Designing an antibody Fv against an AraC family regulator

The target is an AraC family transcriptional regulator from Actinomycetes: MERLAEPITLADMASHANVSVRTFTRRFRDEVGTSPGRWLIRQRVDLARHLLETTDWPIDLVAHRAGFGTGVSLRQHLHGAIGVTPQAYRRTFRPTPVGGPAQ

The starting antibody Fv, with its heavy chain (HC) and light chain (LC) each numbered sequentially: VH: EVQLVESGGGVVQPGGSLRLSCVASGFTFSNYDMNWVRQAPGKGLEWVAFVSYDGNQKYYAESVRGRFTISRDDSKNTVFLQMDSLRPEDTAIYYCAKEPDPGSPYPGQFIFDHWGQGTLVTVSS VL: QSALTQPASVSGSPGQSITISCTGTTSDIGGLDFVSWYQQHPGKAPKAIIFDVTKRPSGISNRFSGSKFGNTASLTISGLQAEDEADYYCAALSSNALTLFGGGTKVTVL

A model of the two together, with the target as the first chain:
Amino acid sequence: MERLAEPITLADMASHANVSVRTFTRRFRDEVGTSPGRWLIRQRVDLARHLLETTDWPIDLVAHRAGFGTGVSLRQHLHGAIGVTPQAYRRTFRPTPVGGPAQ
Amino acid sequence: EVQLVESGGGVVQPGGSLRLSCVASGFTFSNYDMNWVRQAPGKGLEWVAFVSYDGNQKYYAESVRGRFTISRDDSKNTVFLQMDSLRPEDTAIYYCAKEPDPGSPYPGQFIFDHWGQGTLVTVSS
Amino acid sequence: QSALTQPASVSGSPGQSITISCTGTTSDIGGLDFVSWYQQHPGKAPKAIIFDVTKRPSGISNRFSGSKFGNTASLTISGLQAEDEADYYCAALSSNALTLFGGGTKVTVL
Repeated sequence: MERLAEPITLADMASHANVSVRTFTRRFRDEVGTSPGRWLIRQRVDLARHLLETTDWPIDLVAHRAGFGTGVSLRQHLHGAIGVTPQAYRRTFRPTPVGGPAQ
Repeated sequence: EVQLVESGGGVVQPGGSLRLSCVASGFTFSNYDMNWVRQAPGKGLEWVAFVSYDGNQKYYAESVRGRFTISRDDSKNTVFLQMDSLRPEDTAIYYCAKEPDPGSPYPGQFIFDHWGQGTLVTVSS
Repeated sequence: QSALTQPASVSGSPGQSITISCTGTTSDIGGLDFVSWYQQHPGKAPKAIIFDVTKRPSGISNRFSGSKFGNTASLTISGLQAEDEADYYCAALSSNALTLFGGGTKVTVL
């Protein structure tokens, strides 16, 4: 994974490689084992999980910084990937307060 | 070419107000998060405020919370900083700075990749 | 909100390597990889030289490198040149969604 300072689209990547978007997608799948779009979603989900583990950011900010735009989009993709809500996922990394309510 | 041009600085008395503007060009403004960063004369950089591309998320440094308001008008490619109840310690050059598109293939970048040249605010009696 | 700690100054001779430290907390640096570095020449706006701890924006010399160990991020300038004489600032996006800057380090080339 190369570092980037500017936005890059699938079309930008394909143009850099001097091929069509369809040809780029096929070559990416052959080399990486999944489509560029599915791979990007996976990267965004992984980042969102890390942010949920390590920050107190509101869910909407986590979604924003992970590239999902909205909390609704994050919830849909996280549920699709690991079967839980962002709040439920975050709860597994937080100590239960002493004397607090039961789960 | 990405350009950010701040304006609205000047001399104001303590307790006064100013509104800074930062006009953007050379990129699709509505896709990018924007920040204000200030630098007091002879001092270091201090982050002031953040607004997300859709205007729905705003964060402020503790030193300005409750006195400053960041906003954006995408029809004018402009980010604003409304500064109320100004204090002498607010004297600084105010820069606007842009972050990368958060929806890019490489989300989670943290960088102020372009800066304006700044506008000077002087708060003195 | 705590500021990030940098040395006030660092100096080196042409051709040497220097390192600038930037120390925060687990909430600022240790637990997250949202650290960037900025170079500022007198009278100029800051310019990004490192982001996400180790990455260089396009056009930045590979003489600049970044790293992190524990709660301390570091900027290393190898092959020091006269034009590297400037002020350097680290920044971090904290777990509380606030951006912090270090106090700045003046680099002097002897």

All structures and outcomes here are computed predictions, and none has been confirmed by experiment.

What does the swap HC Y32S do to the starting design? Predicted binding is reduced, so the starting design remains the reference, the best design so far. This CDR-H1 tyrosine has no consistent contact with the target, and the serine candidate yields no reliable model of the complex. The contacts therefore leave the loss unexplained.

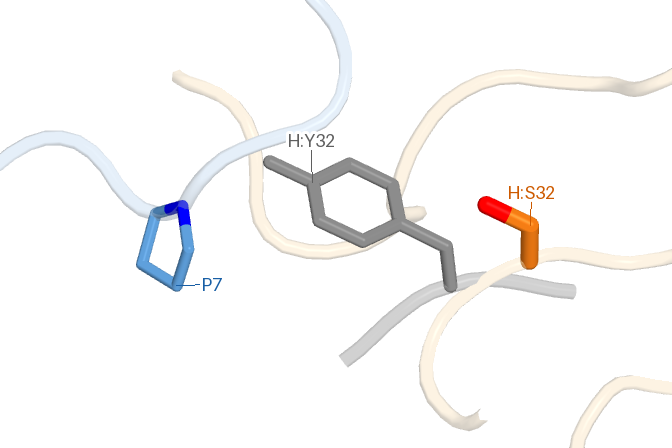
HC Y32S is shown with target P7, with the old side chain in gray, the new one in orange and the target residue in blue. Throughout, dashed lines are the polar contacts of just the one model drawn; some don't hold up in repeat predictions, and the text doesn't count them.

How does LC L32W fare? It is predicted to be severely damaging. The CDR-L1 leucine rests against target T55, and with tryptophan the antibody cannot be placed with confidence. The much larger ring may not fit where the leucine sits.

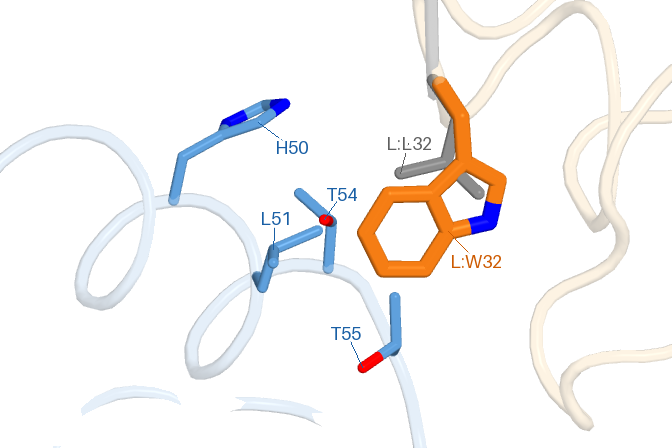
LC L32W is overlaid on the reference pose, beside target H50, L51, T54 and T55.

What happens with HC Y59F + HC P102K + LC L32K? The combination is computed to be unfavorable. In the reference, HC Y59 in CDR-H2 meets target L61, HC P102 in CDR-H3 meets target H64, and LC L32 meets target T55. The candidate has no dependable binding geometry. Replacing nonpolar contacts with charged lysines could be costly, but no single swap can be blamed.

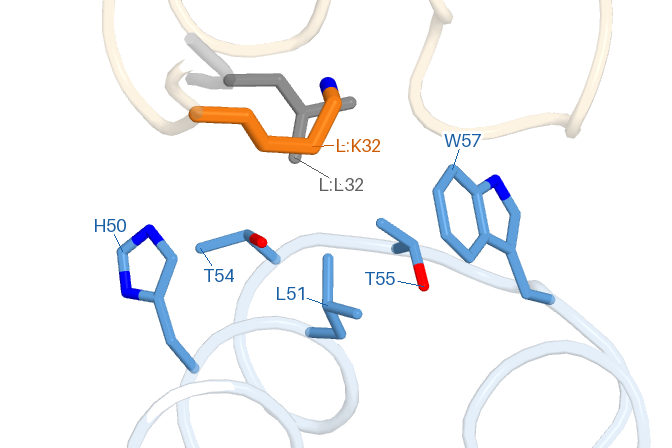
LC L32K appears with target H50, L51, T54, T55 and W57.

What is the effect of HC Y32I? Predicted binding is reduced. As with serine, there is no stable target contact to lose, yet the modelled complex becomes uncertain. Since both a small polar residue and a branched hydrophobic one fall short, the tyrosine ring may help shape CDR-H1.

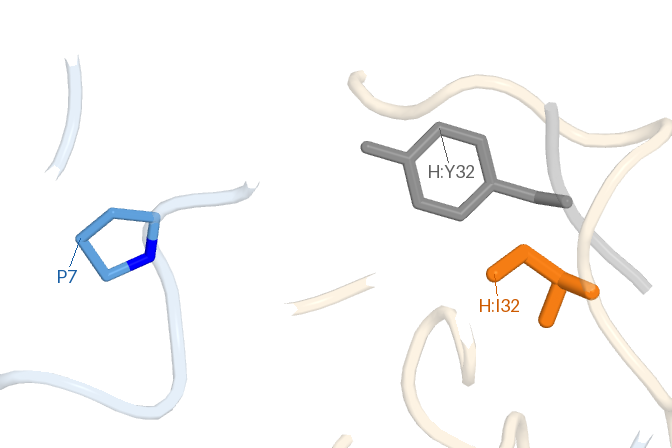
HC Y32I is drawn next to target P7.

What comes of HC P107M? It is computed to be strongly unfavorable. This CDR-H3 proline nestles against target R44, L47 and A66, whereas methionine gives no trustworthy arrangement of the complex. Proline is compact and restricts the backbone, so a long, flexible replacement may disturb both the fit and the shape of the loop.

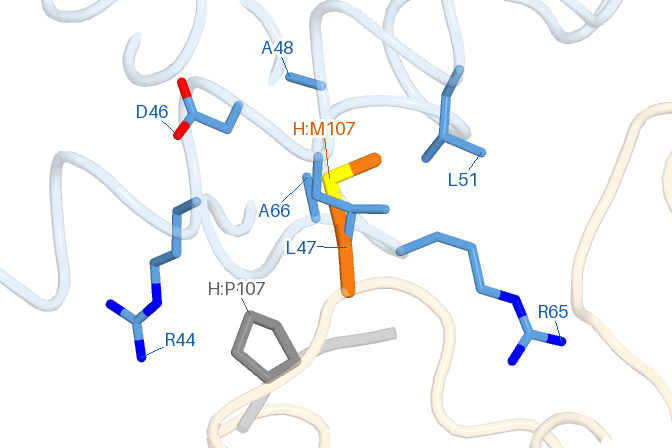
HC P107M is superimposed on the reference pose among target residues including R44, L47, R65 and A66.

How does HC G103Q compare with the reference? Predicted binding is improved, and this candidate becomes the new reference. The CDR-H3 glycine makes a backbone hydrogen bond to target R44. Glutamine keeps that bond and also lies against target G67. The gain plausibly comes from a side chain reaching surface that glycine leaves uncovered.

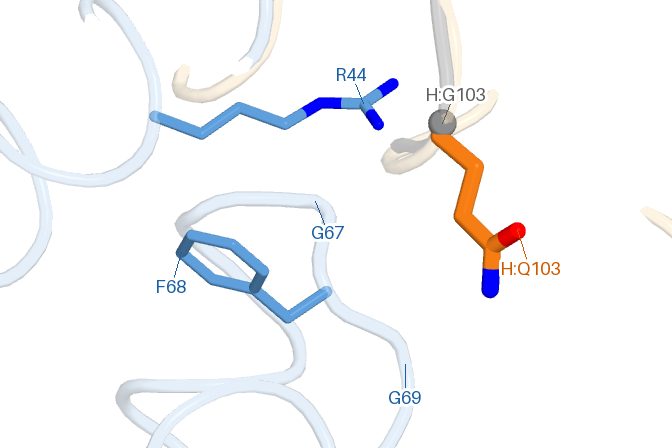
HC G103Q is shown with target R44, G67, F68 and G69.

What does HC I111V do? Predicted binding is essentially unchanged, and the reference stays. The CDR-H3 isoleucine only grazes target A5, and the shorter valine has no lasting target contact. HC P100 also loses its contact with target A5, which suggests that these interactions contribute little.

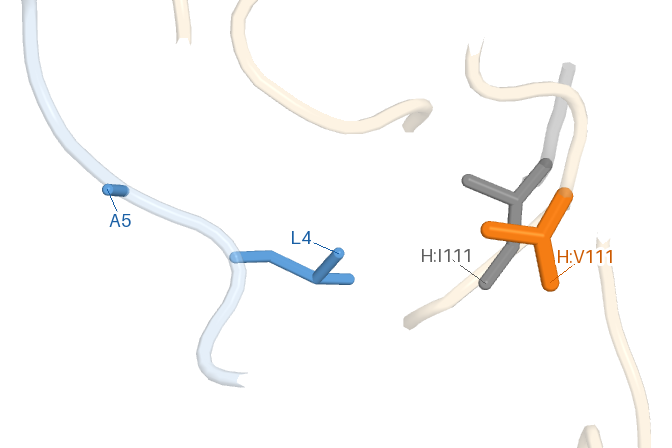
HC I111V appears beside target L4 and A5.

What about LC F51Y? The swap is predicted to be tolerated, with no clear gain, and is not carried forward. This framework phenylalanine leans on target L4, while tyrosine, with its added hydroxyl, holds no regular contact. The interaction with L4 seems dispensable.

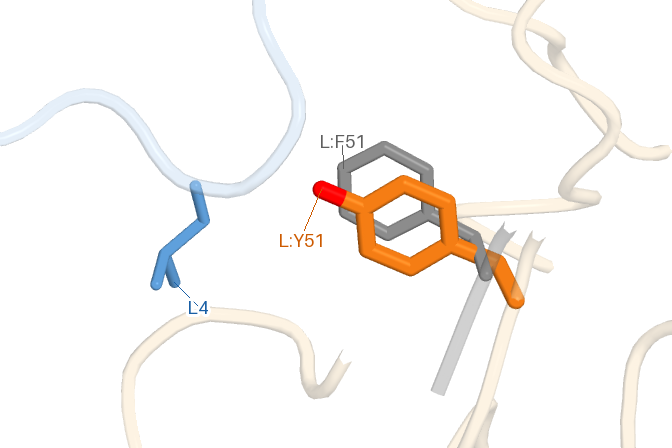
LC F51Y is drawn with target L4.

How does the design respond to HC Y59L? Predicted binding is about the same, so the tyrosine stays. Its ring sits against target L61, which leucine only brushes. HC S52 gains contact with target H64, while HC Q57 loses its hydrogen bond to the target D60 backbone and HC P107 loses contact with target A66. These changes may offset one another, or each may matter little.

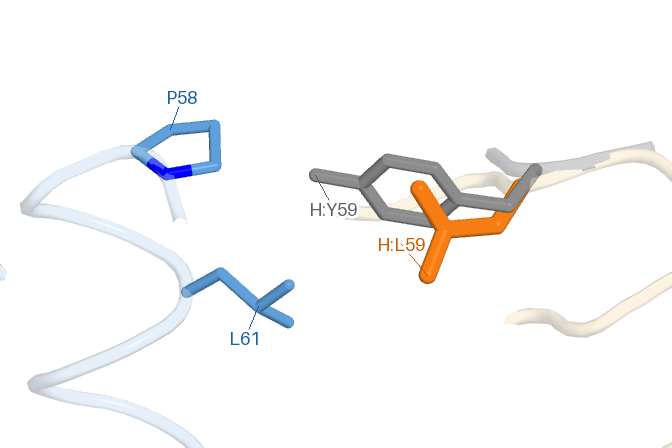
HC Y59L is shown near target P58 and L61.

What follows from HC Y53P + HC Y59D + HC P100G? Predicted binding is greatly reduced. The original residues contact target H64, L61 and A5, respectively, and the candidate has no reliable placement. Proline could distort CDR-H2, aspartate brings a charge toward a hydrophobic leucine, and glycine could loosen CDR-H3. Their separate effects cannot be told apart.

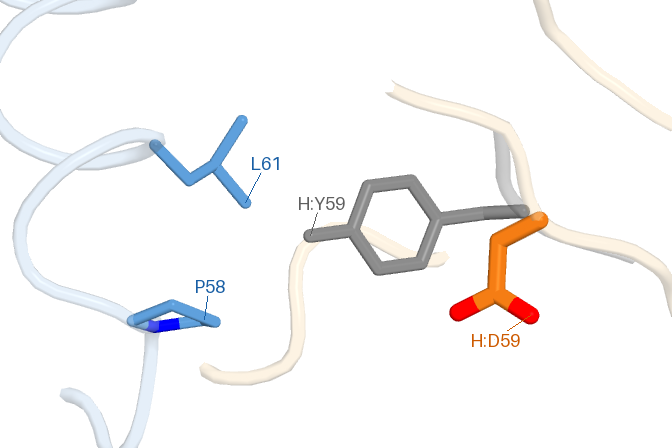
HC Y59D is laid over the reference pose with target P58 and L61.

How does HC Y32H turn out? It is predicted to be tolerated, leaving the reference as it is. In the current reference the tyrosine lies against target P7. Histidine does not maintain that contact, while LC K55 gains one with target E2. Its tolerance fits the idea that a flat ring suits this position, although serine and isoleucine were tried before HC G103Q was present.

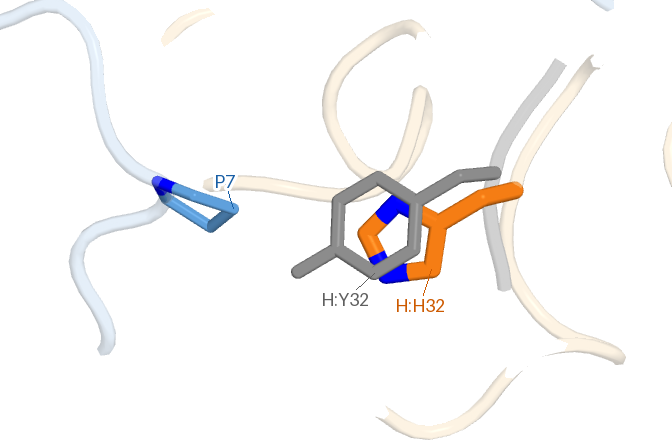
HC Y32H appears alongside target P7.

What happens with HC Y106N + LC G31R + LC T99W? The combination is predicted to be advantageous and becomes the reference, with HC G103Q retained. In CDR-H3, HC Y106 rests on target I8, which the smaller asparagine only skims. In CDR-L1, LC R31 touches target H50 and T54 as lightly as the glycine does. In CDR-L3, LC W99 just reaches target R65, where threonine has no consistent contact.

Elsewhere, HC F50 and HC F110 now press against target R65, and HC S52 meets target H64. HC P107 gives up target L47 and A66, and HC G108 loses its backbone hydrogen bond with target R65. Aromatic rings pair well with arginine's flat, charged end, so the new surroundings of R65 may explain the gain, but the credit belongs to the three swaps together.

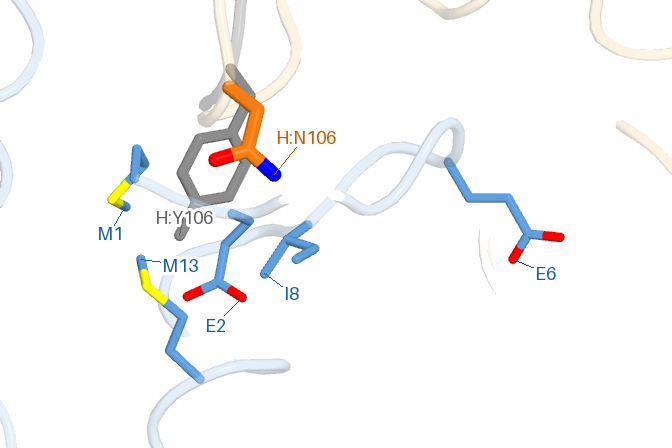
HC Y106N is shown with target M1, E2, E6, I8 and M13.

What is the effect of LC K55P? Predicted binding is effectively unchanged, and the swap is not kept. Neither the reference lysine nor the proline engages the target consistently. This spot in CDR-L2 apparently accepts both the loss of a charge and a stiffer backbone.

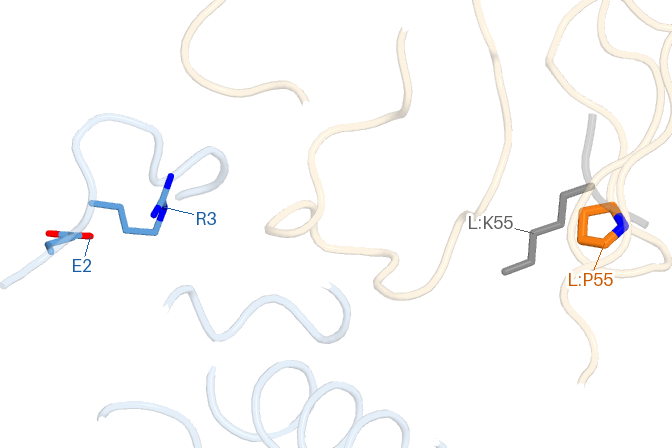
LC K55P is drawn with target E2 and R3.

How does LC L93D fare? It is computed to be highly unfavorable. The CDR-L3 leucine fits against target W57 and R65, and with aspartate no convincing complex emerges. Although aspartate can pair with arginine, losing hydrophobic contact with W57 and burying a charge probably cost more than such a pair could return.

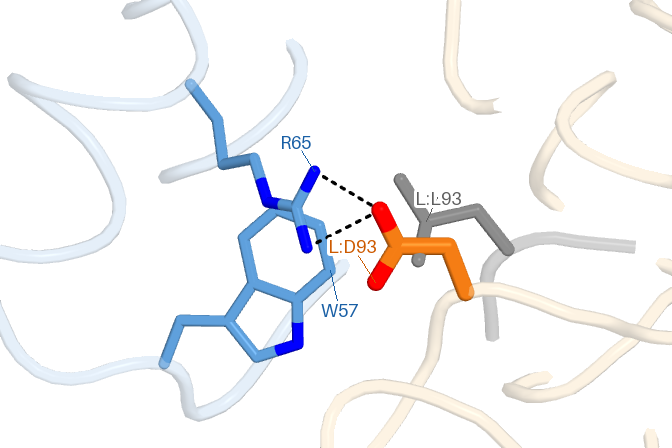
LC L93D appears with target W57 and R65.

What does HC S104A do? It is predicted to be tolerated but does not displace the reference. The CDR-H3 serine contacts target P7 and makes a backbone hydrogen bond to target R44. Alanine has only glancing contacts with target E6, I8, L40 and R44, while neighboring HC P105 picks up target M13. The serine hydroxyl appears unnecessary, perhaps because the loop can adjust.

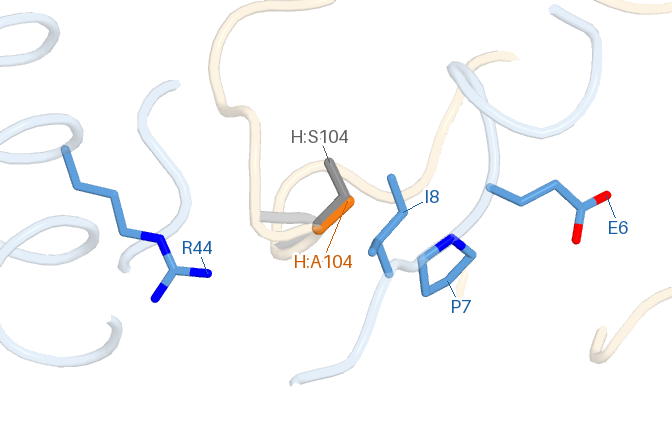
HC S104A is shown among target E6, P7, I8 and R44.

How does HC Q57L compare? Predicted binding is about the same, and glutamine is retained. This CDR-H2 residue lies along target D60 and L61 and hydrogen bonds to the D60 backbone. Leucine loses the bond but keeps both neighbors and adds target H64, so extra nonpolar contact may make up for the polar one.

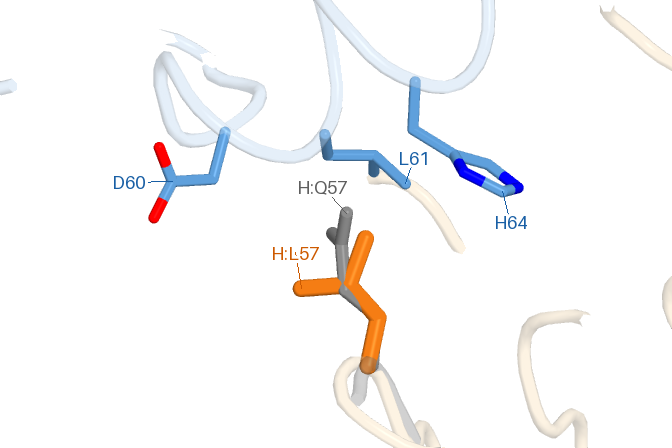
HC Q57L is drawn beside target D60, L61 and H64.

What comes of HC S104A + HC G108L + LC L93I? The set is predicted to be very damaging and is dropped. HC A104 keeps the backbone bond to target R44 but loses target P7. In CDR-H3, HC G108 only grazes target L47 and R65, whereas leucine presses on target L47 and A66. LC I93 holds target W57 but loses R65.

The antibody also shifts on the target. LC F34 gains target L47, while HC S52, HC P100 and HC Q103 lose target H64, A5 and G67, respectively. Since HC S104A is tolerated alone, the likelier causes are added bulk at HC 108, altered branching at LC 93, or the swaps acting together.

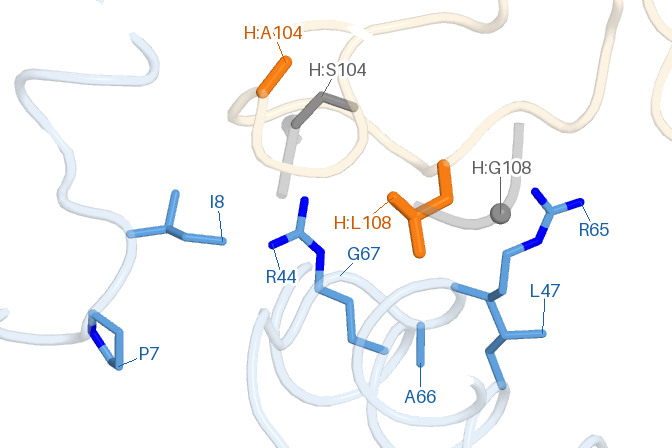
HC G108L and HC S104A are shown with target P7, I8, R44, L47, R65, A66 and G67.

Which design comes out best overall? It is the one carrying HC G103Q + HC Y106N + LC G31R + LC T99W. Its predicted binding is greatly improved over the start, and its interface is modelled with moderate confidence.

Its sequence is: VH: EVQLVESGGGVVQPGGSLRLSCVASGFTFSNYDMNWVRQAPGKGLEWVAFVSYDGNQKYYAESVRGRFTISRDDSKNTVFLQMDSLRPEDTAIYYCAKEPDPQSPNPGQFIFDHWGQGTLVTVSS VL: QSALTQPASVSGSPGQSITISCTGTTSDIGRLDFVSWYQQHPGKAPKAIIFDVTKRPSGISNRFSGSKFGNTASLTISGLQAEDEADYYCAALSSNALWLFGGGTKVTVL

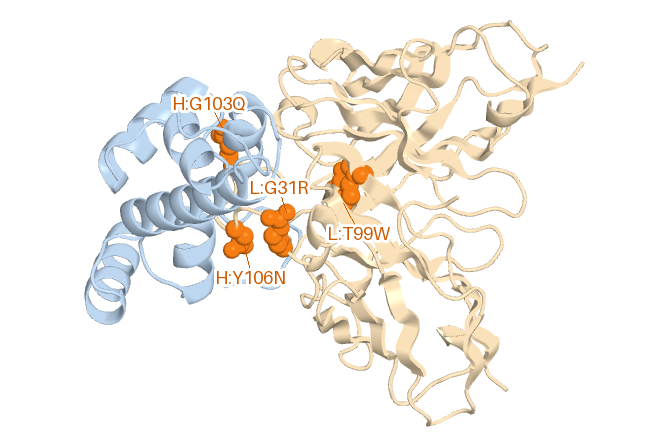
The whole final complex shows the target in pale blue and the binder in pale orange, with side chains that differ from the start as orange spheres.

What does this target want from a binder? The predictions favor hydrophobic and aromatic side chains around target W57 and R65. LC F34, LC L93 and LC A97 cover the tryptophan, while HC F50, HC F110 and LC L93 flank the arginine and HC E99 supplies its salt bridge. Target H64 takes a hydrogen bond from HC D33 and contacts from HC S52 and HC Y53. Backbone hydrogen bonds tie LC S94 and LC S95 to target W57 and D56, and HC Q103 and HC S104 to target R44.

In CDR-H3, the predictions favor glutamine over glycine at HC 103, where it reaches target G67, and proline over methionine at HC 107, which ends up against target L40, Q43 and R44. They also favor keeping leucine at LC 32 and LC 93, and probably a ring at HC 32. There is more freedom near target L61, where leucine is tolerated at either HC 57 or HC 59, and the single swaps at HC 104, HC 111, LC 51 and LC 55 make little predicted difference.

The clearest things to avoid, by these predictions, are a negative charge at LC 93, a bulky ring at LC 32 and a long, flexible residue at HC 107, followed by serine or isoleucine at HC 32. Enlarging HC G108 or changing several loop prolines and glycines at once also calls for caution, though that evidence comes only from combined swaps.